# Reshaping a nanobody interface against an Alsobacter DUF1476 protein

The starting design is a nanobody (VHH) modelled against a mostly helical surface of a DUF1476 domain-containing protein from Alsobacter.

Target sequence: MSINAAQSDITRQRDAVLKEGMRSMWTHALGRTVLDLARVGELDAKHLLAELERRLSDAKHEPAQALRMEAFDEALSRLREALAEAA

Starting nanobody: QVQLQESGGGLVQAGGSLRLSCAASGSISSLFYVGWYRQAPGKQRELVAHSFNGGNALYADSVKGRFTISRDNAKNTVYLQMNSLKPEDTAVYYCNAIRFSDDPDRYDYWGQGTQVTVSS

Backbone model:
Amino acid sequence: MSINAAQSDITRQRDAVLKEGMRSMWTHALGRTVLDLARVGELDAKHLLAELERRLSDAKHEPAQALRMEAFDEALSRLREALAEAA
Amino acid sequence: QVQLQESGGGLVQAGGSLRLSCAASGSISSLFYVGWYRQAPGKQRELVAHSFNGGNALYADSVKGRFTISRDNAKNTVYLQMNSLKPEDTAVYYCNAIRFSDDPDRYDYWGQGTQVTVSS
């Protein structure tokens, strides 16, 4: 065996619970992004979509921050759904 | 923001006990996750014990029955009680916490570590 199987198991359980917890924070990811854009006078649907996409991409390519992709991915999904309903 | 500071490490004979403390700046009841990790010289950092808010504590097989993680909300401190210590428990021990707040970019916090040395 090339790795510690017991260590792998406890880590896997930790990761699954943390992903679910971070995904539930999608409202905070969305709200933070809205406020950041509002503060610089750039809040609208186009900029919000683009900025959420940028933050999701940053999270995917930053191993130390990868957990936060779960919140941004969910926030982006929810926003896209809402915008499609309005159309 | 959460700042974590470990204490309680030291030199102890095999079979002995130590209690590590991790003092947090702010309420530990808001922490989603607390964990203790250790790193021995030349080895990868490994998860030793962890506890989720509202969940049971879980332990690595190498420490089950000997180590206990606990929290004291009144003192804003997380503990690792280490009993029946062995030389192979010698490592730097790190406290880790995860807090999900309104800033999804800041959730992961680490202490500086405390040395535990178990002599035979």
């Amino acid at each position: 065996m090339s790795i510690n199987a017991a260590q792998s198991d406890i880590t896997r359980q930790r990761d699954a619970v943390l992903k679910e917890g971070m995904r539930s924070m999608w409202t905070h990811a969305l709200g933070r992004t809205v406020l950041d854009l509002a503060r610089v006078g750039e809040l609208d649907a186009k900029h919000l979509l683009a900025e959420l996409e940028r933050r999701l991409s940053d999270a995917k390519h930053e191993p130390a921050q990868a957990l936060r992709m779960e919140a941004f991915d969910e926030a982006l999904s929810r926003l896209r759904e809402a915008l499609a309903e309005a159309a | 923001q959460v700042q974590l500071q470990e204490s309680g490490g030291g030199l102890v004979q095999a079979g002995g006990s130590l209690r590590l403390s991790c003092a947090a700046s702010g309420s530990i009841s808001s922490l989603f996750y607390v964990g203790w990790y250790r790193q021995a010289p030349g080895k990868q950092r490994e998860l030793v014990a962890h506890s989720f808010n509202g969940g049971n504590a879980l332990y690595a097989d190498s420490v089950k029955g000997r180590f206990t993680i606990s929290r004291d909300n009144a003192k804003n401190t997380v503990y690792l009680q280490m009993n029946s210590l062995k030389p192979e428990d010698t490592a730097v021990y790190y406290c880790n916490a995860i807090r999900f707040s309104d800033d999804p970019d800041r959730y992961d916090y680490w202490g500086q570590g405390t040395q535990v040395t178990v002599s035979s």

Every structure here, and the effect of every substitution, is computed rather than measured.

The nanobody's framework, CDR1 and CDR2 lie along the target helix spanning Gln7 to Leu18, where binder Tyr33 and Tyr37 hydrogen-bond to target Arg14. In CDR3, Phe100 covers target Gly21, Met22 and Met25, and the following residues reach target His28, Ala29 and Arg68. Each variant is built from and compared with the best design so far, called the reference. All substitutions are in the nanobody.

## 1. p.Asp102Leu

Asp102 in CDR3 rests against target His28. With leucine there, predicted affinity is essentially unchanged, and the starting design remains the reference.

Leu102 touches target His28, Ala29 and Arg32, and its backbone hydrogen-bonds to target Arg68. Binder Asp105, however, loses its salt bridge to that arginine, so gains and losses may cancel.

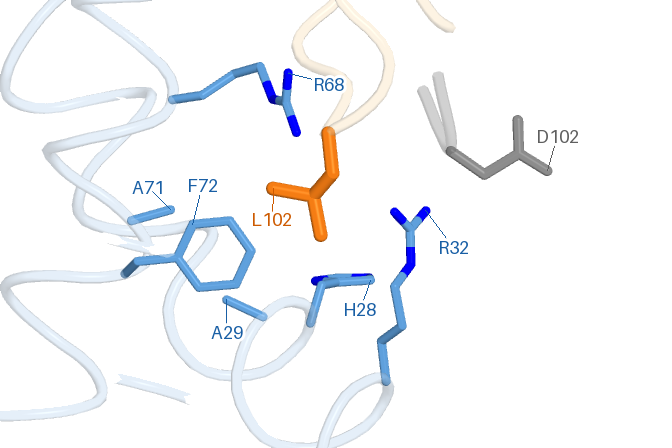
The p.Asp102Leu site, with the old side chain in gray overlaid on the new pose, the new one in orange, and target residues including His28, Ala29, Arg32 and Arg68 in blue. Throughout, dashed lines are the polar contacts of just the one model drawn; the discussion ignores those that don't recur across predictions.

## 2. p.Phe52Trp/p.Leu58Ser

In CDR2, Phe52 contacts target Arg14, Val17 and Leu18, while Leu58 only grazes target Ile10 and Gln13. The pair of substitutions is expected to enhance affinity, and this variant becomes the reference.

Trp52 settles on target Val17, and both Ser58 and binder His50 gain hydrogen bonds to target Gln13. Giving that glutamine polar partners may explain the gain, though neither substitution can be credited alone.

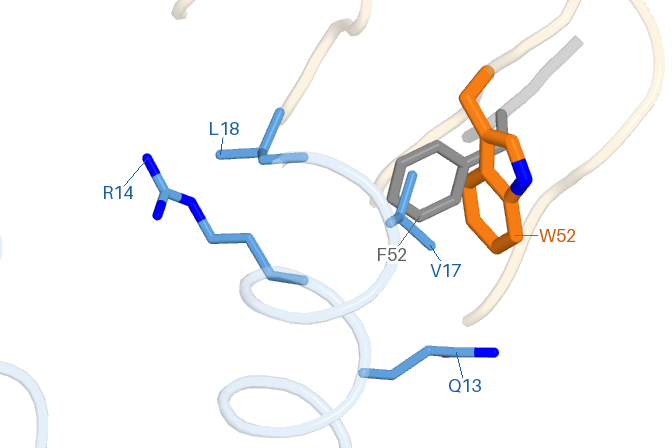
The p.Phe52Trp site with target Gln13, Arg14, Val17 and Leu18.

## 3. p.Ser101Phe

Ser101 in CDR3 makes only glancing contact with target Met22, Met25 and Arg68. The phenylalanine variant is far less likely to bind, by the model, so serine stays.

Phe101 reaches target Ala29, but the nanobody shifts and its Tyr37 loses the hydrogen bond to target Arg14. The original pose probably has no room for a ring here.

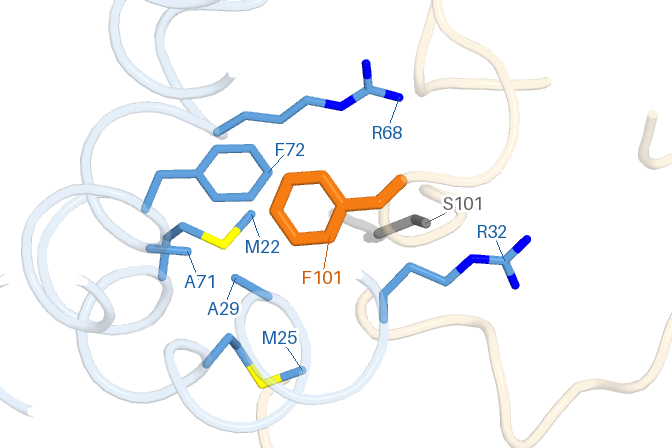
The p.Ser101Phe site amid target Met22, Met25, Ala29 and Arg68.

## 4. p.Asp102Met

In the current reference, Asp102 touches target His28 and Ala29, forms a salt bridge with target Arg32, and makes backbone hydrogen bonds to target Arg32 and Arg68. Methionine is computed to be neutral and is not kept.

Met102 spreads across target Met22, His28, Ala29, Arg68, Ala71 and Phe72. The added burial may only repay the loss of the polar bonds and of several contacts from binder Tyr107.

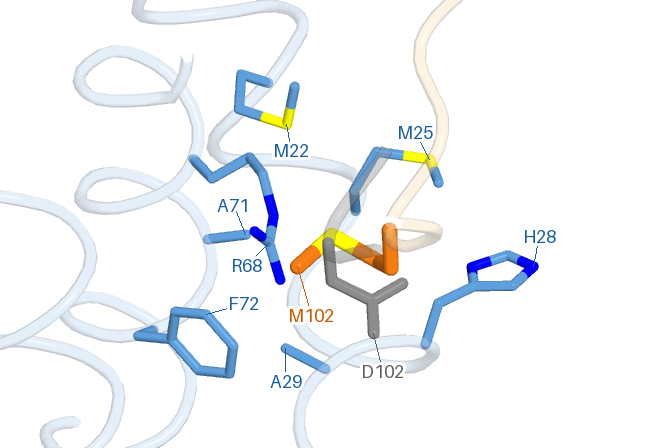
The p.Asp102Met site with target Met22, His28, Ala29, Arg68 and Phe72.

## 5. p.Tyr33Val/p.His50Tyr

Tyr33 in CDR1 lies against target Arg14, Val17 and Leu18. His50 in CDR2 contacts target Ile10, Gln13 and Arg14, hydrogen-bonding to the glutamine. When both are replaced, predicted affinity decreases, and the reference stands.

Val33 reaches only target Leu18. Tyr50 keeps the histidine's neighbors but bonds to the backbone of target Arg14 instead of to Gln13. Thinner coverage of the helix or the exchanged hydrogen bond could be responsible.

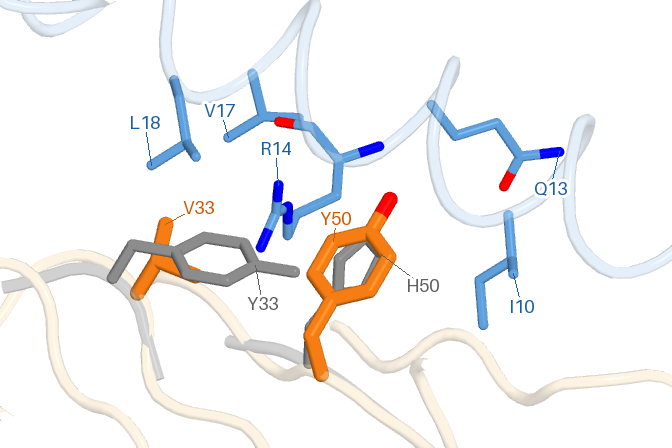
The p.Tyr33Val/p.His50Tyr sites with target Ile10, Gln13, Arg14, Val17 and Leu18.

## 6. p.Pro104Phe

Pro104 in CDR3 skims target Arg32, Gln65 and Arg68. With phenylalanine, the design is about as likely to bind as before, by the model, and proline stays.

The ring enters a largely nonpolar patch formed by target Met22, Met25, His28, Ala29, Arg68, Ala71 and Phe72. The pose moves, though, and binder Tyr37 and Leu47 lose their contacts with target Arg14. Filling the patch this way appears to cost as much as it earns.

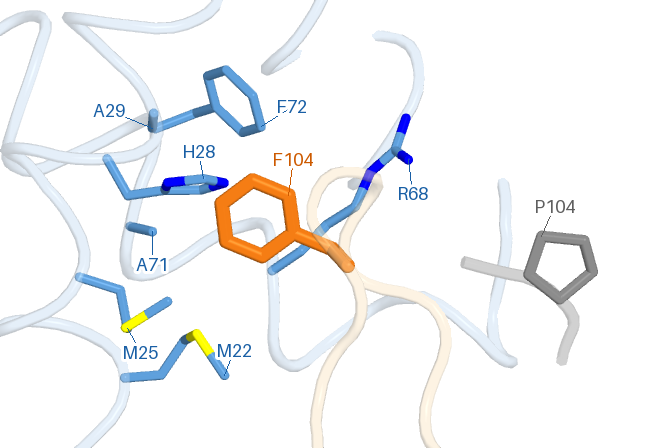
The p.Pro104Phe site, with the old binder overlaid on the new pose, among target Met22, Met25, His28, Ala29 and Phe72.

## 7. p.Ser58Asn

Ser58 in CDR2 hydrogen-bonds to target Gln13. Asparagine leaves predicted affinity about level and is not carried forward.

Asn58 preserves the bond and adds some packing against the same glutamine. Either small polar side chain seems able to do this job.

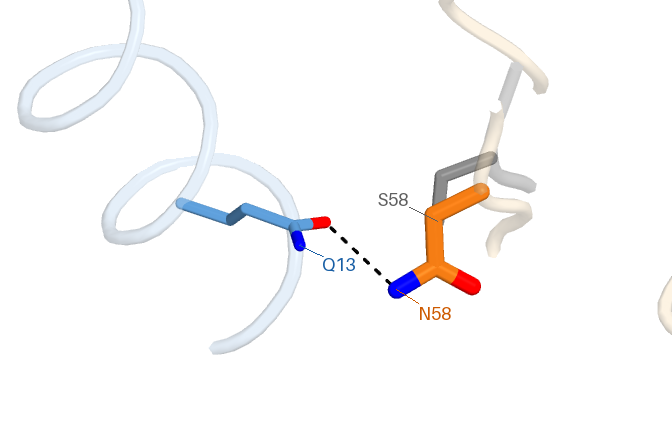
The p.Ser58Asn site beside target Gln13.

## 8. p.Asp102Val

Asp102 still pairs with target Arg32 and rests on target His28 and Ala29. The valine variant is expected to be a stronger binder and becomes the reference.

Val102 gives up the salt bridge, contacts target His28, Ala29 and Phe72, and retains the backbone hydrogen bond to target Arg68. Hydrophobicity alone is an unlikely explanation, since leucine and methionine brought no gain. Of the three, only compact valine combines the Phe72 contact with that backbone bond, which may be its advantage.

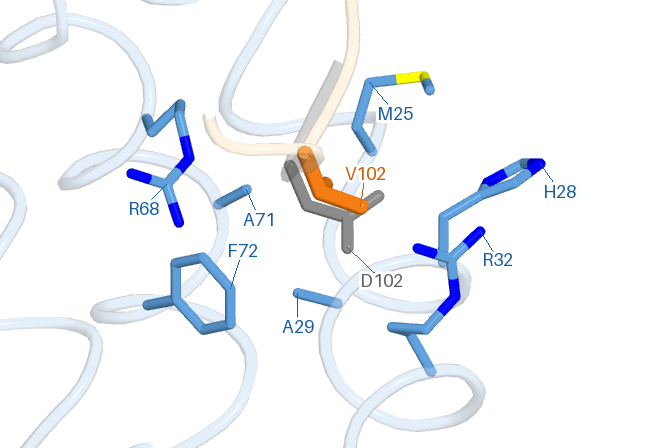
The p.Asp102Val site with target His28, Ala29, Arg32, Arg68 and Phe72.

## 9. p.Asp105Tyr

Asp105 in CDR3 now meets the target through a backbone hydrogen bond to Gln65. Tyrosine is expected to make little difference to affinity, and the reference is unchanged.

Tyr105 finds no consistent partner on the target. In this loop arrangement, neither side chain appears to contribute much.

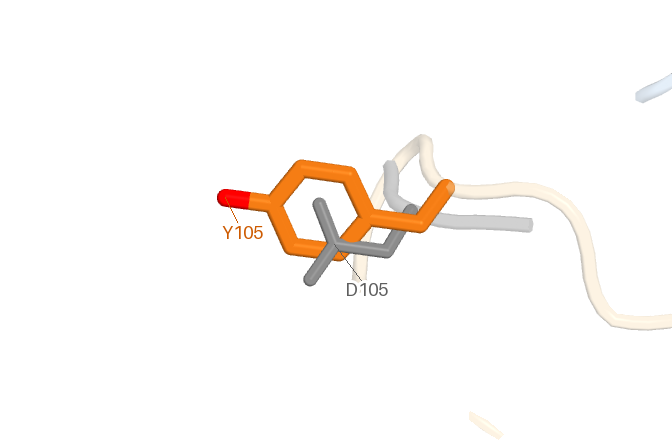
The p.Asp105Tyr site, with no target residue near enough to be drawn.

## 10. p.Pro104Tyr

The backbone of Pro104 also hydrogen-bonds to target Gln65. Tyrosine here is computed to be unfavorable and is dropped.

Tyr104 contacts target Met22, His28, Ala29, Arg68 and Phe72 and bonds to the backbone of Ala29. The nanobody moves, pulling its Val102 off target His28 and Ala29 and breaking the backbone bond from its Leu47 to target Gln7. As with phenylalanine, a rigid ring seems to fit only by disturbing other contacts.

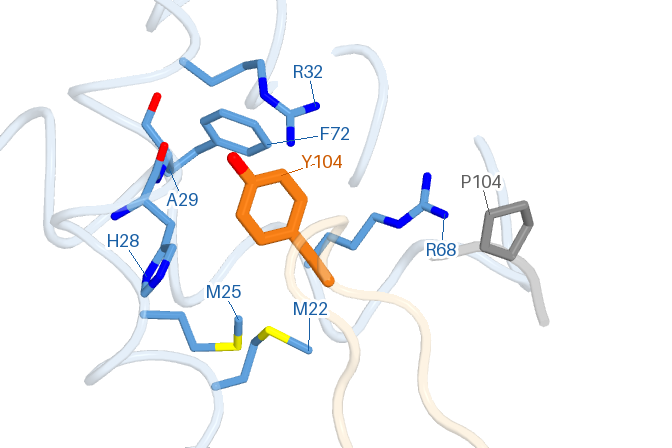
The p.Pro104Tyr site, with the old binder overlaid on the new pose, among target Met22, His28, Ala29, Arg68 and Phe72.

## 11. p.Asp103Phe

Asp103 in CDR3 forms a salt bridge with target Arg32. Predicted affinity holds steady with phenylalanine, so aspartate is retained.

Phe103 leans on the same arginine and makes a backbone hydrogen bond to target Arg68. These contacts plausibly compensate for the missing charge pair.

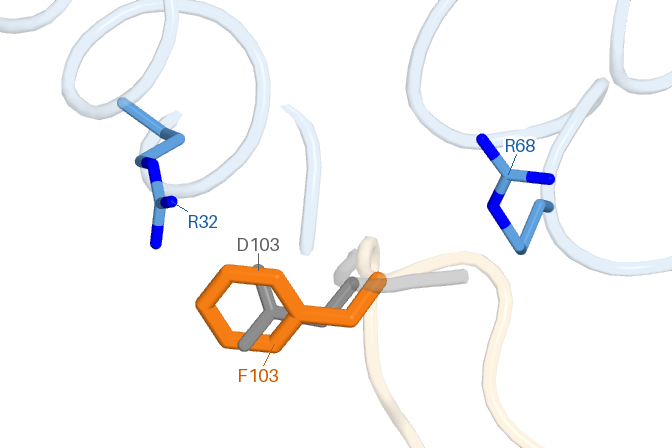
The p.Asp103Phe site with target Arg32 and Arg68.

## 12. p.Tyr59Glu

Tyr59 in CDR2 just brushes target Ile10. The change to glutamate is computed to be neutral and is not adopted.

Glu59 is equally peripheral. Binder Ala60 gains contact with target Ile10, while binder Asp61 approaches the similarly charged target Asp9, small effects that may offset each other.

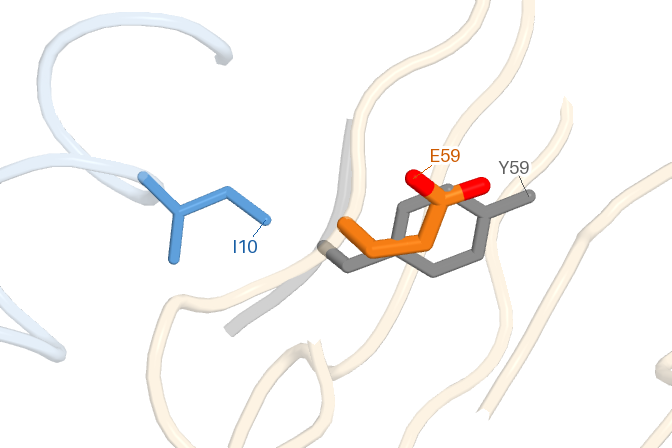
The p.Tyr59Glu site near target Ile10.

## 13. p.Trp52Leu

Trp52 in CDR2 sits on target Val17. Leucine is expected to reduce affinity, so tryptophan stays.

Leu52 makes no lasting contact with the target. Although still hydrophobic, it is probably too small to cover the valine as the indole ring does.

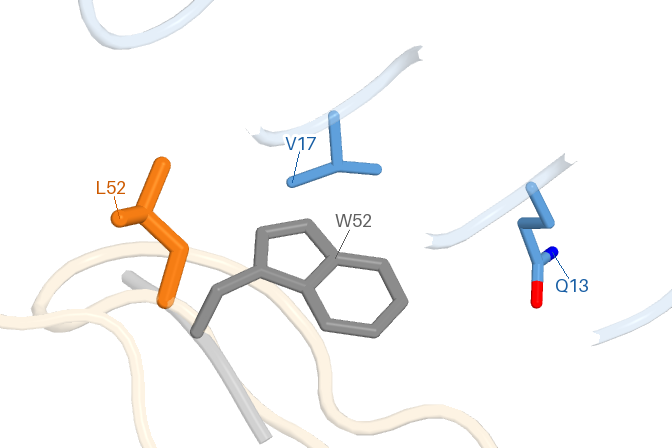
The p.Trp52Leu site with target Gln13 and Val17.

## 14. p.Ser58Arg

Arginine replaces Ser58, a hydrogen-bond partner of target Gln13. By the model, the variant is neither more nor less likely to bind, and serine remains.

Arg58 lies against the glutamine without the hydrogen bond. Together with the asparagine result, this suggests a tolerant position where that bond is replaceable.

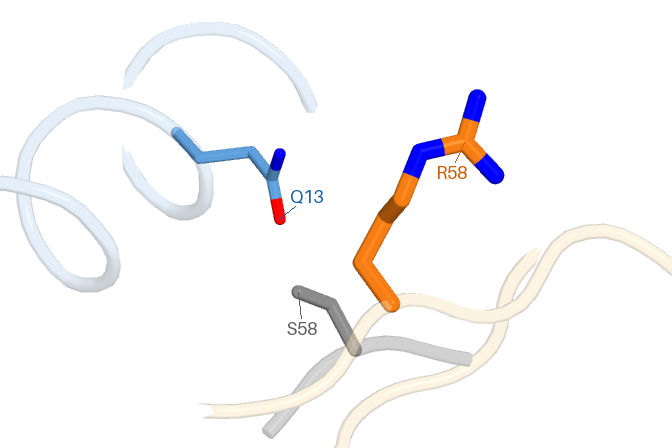
The p.Ser58Arg site beside target Gln13.

## 15. p.Trp52Ile

Isoleucine now takes the place of Trp52 over target Val17. This variant is expected to be a weaker binder and is set aside.

Ile52 still touches the valine, but binder His50 loses its hydrogen bond to target Gln13. With both aliphatic replacements falling short, the broad ring likely offers coverage, and perhaps support for neighboring residues, that they cannot match.

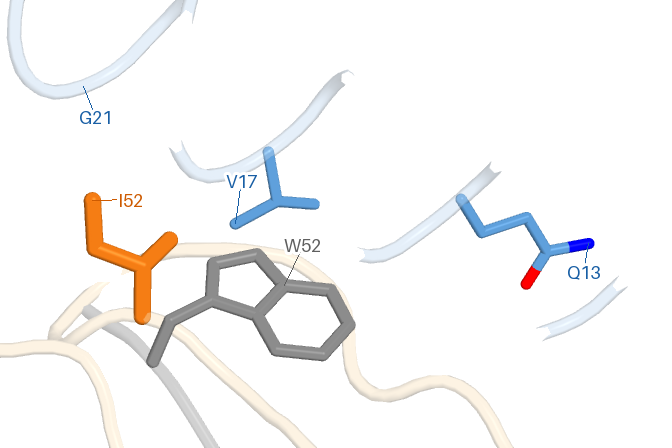
The p.Trp52Ile site with target Gln13, Val17 and Gly21.

## 16. p.Arg106Gln

Arg106 in CDR3 has only marginal contact with target Gln65. Glutamine leaves predicted affinity much the same and is not kept.

Gln106 has no stable target contact, consistent with a side chain that matters little in this pose.

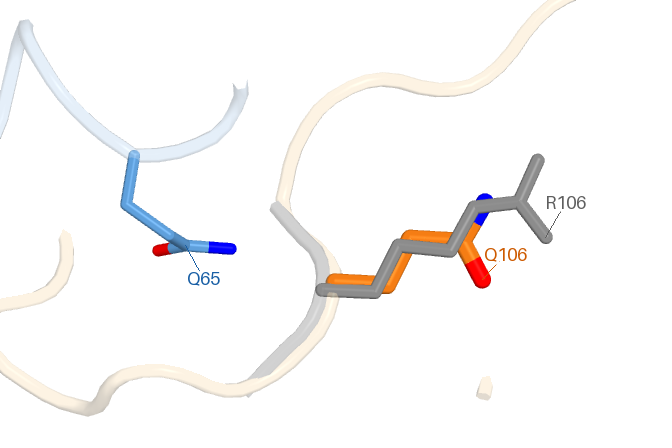
The p.Arg106Gln site near target Gln65.

## 17. p.Pro104Met

Pro104, whose backbone bonds to target Gln65, changes to methionine. Predicted affinity increases, making this variant the reference.

Met104 fills the patch of target Met22, Met25, His28, Ala29, Arg68, Ala71 and Phe72. Binder Val102 gives up some contacts, while binder Phe32 gains target Val17, Leu18 and Gly21. Phenylalanine and tyrosine reached this patch too, but moved the nanobody. Methionine's flexible chain probably adapts to the space without that penalty.

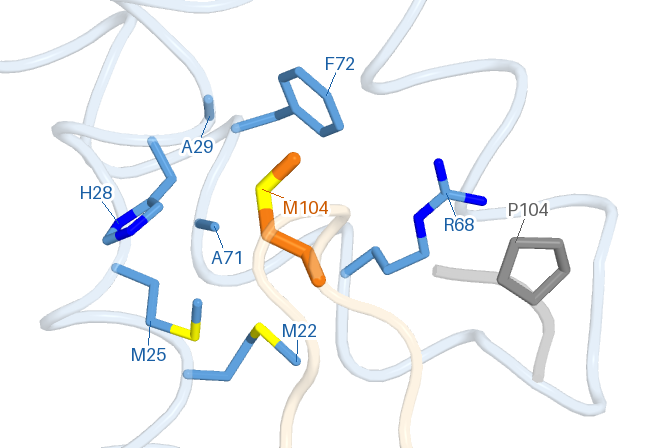
The p.Pro104Met site, with the old binder overlaid on the new pose, among target Met22, Met25, His28, Ala29, Ala71 and Phe72.

## 18. p.Asp105Tyr

With Met104 beside it, Asp105 forms a salt bridge with target Arg68. In this setting, tyrosine is computed to be favorable and is carried forward.

Tyr105 lies against target Gln65 and Arg68, while binder Met104 loses contact with that arginine and binder Val102 with target His28. The same substitution was neutral in variant 9. The two backgrounds differ only at position 104, so methionine likely arranges the loop to bring the ring within reach of the target.

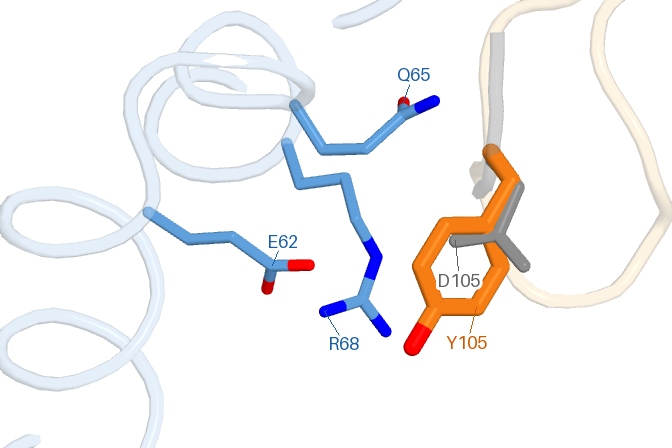
The p.Asp105Tyr site with target Glu62, Gln65 and Arg68.

## The resulting design and what the target favors

The best design overall is variant 18, which carries p.Phe52Trp/p.Leu58Ser/p.Asp102Val/p.Pro104Met/p.Asp105Tyr. By the model, it is far more likely to bind than the starting design, and its interface is predicted with confidence.

Final nanobody: QVQLQESGGGLVQAGGSLRLSCAASGSISSLFYVGWYRQAPGKQRELVAHSWNGGNASYADSVKGRFTISRDNAKNTVYLQMNSLKPEDTAVYYCNAIRFSVDMYRYDYWGQGTQVTVSS

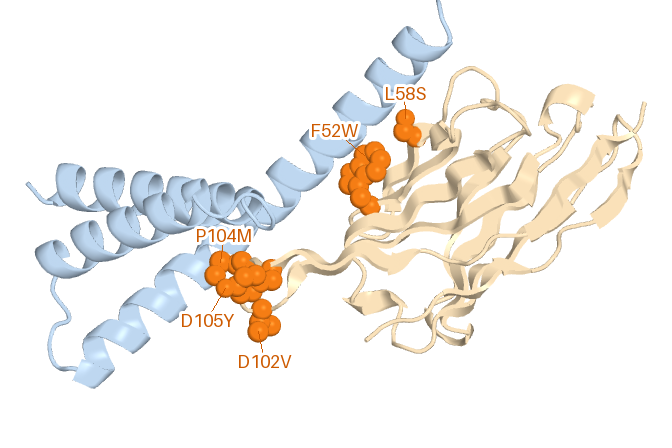
The whole final complex, with the target in pale blue, the binder in pale orange and the side chains that differ from the start as orange spheres.

Along the target helix from Gln7 to Leu18, the predictions favor aromatic coverage supported by hydrogen bonds. Binder Tyr33 and Tyr37 bond to target Arg14, which also pairs with binder Asp108. Binder Leu47 holds target Gln7 and Ile10, and binder His50 and Ser58 engage target Gln13. Over target Val17, binder position 52 does better with tryptophan than with leucine or isoleucine, whereas position 58 accepts several polar residues.

At the target patch around Met22, Met25, Ala29 and Phe72, the predictions favor a flexible nonpolar methionine at binder position 104, alongside Phe100. Once it is present, tyrosine at 105 suits target Gln65 and Arg68. Valine was the preferred residue at binder position 102, although its direct contacts fade in the final design.

The predictions argue against a bulky ring at binder position 101, aromatic residues at 104, and exchanging Tyr33 and His50 together for valine and tyrosine. Above all, they favor filling the nonpolar patch while leaving the nanobody's hold on the Gln7 to Leu18 helix undisturbed.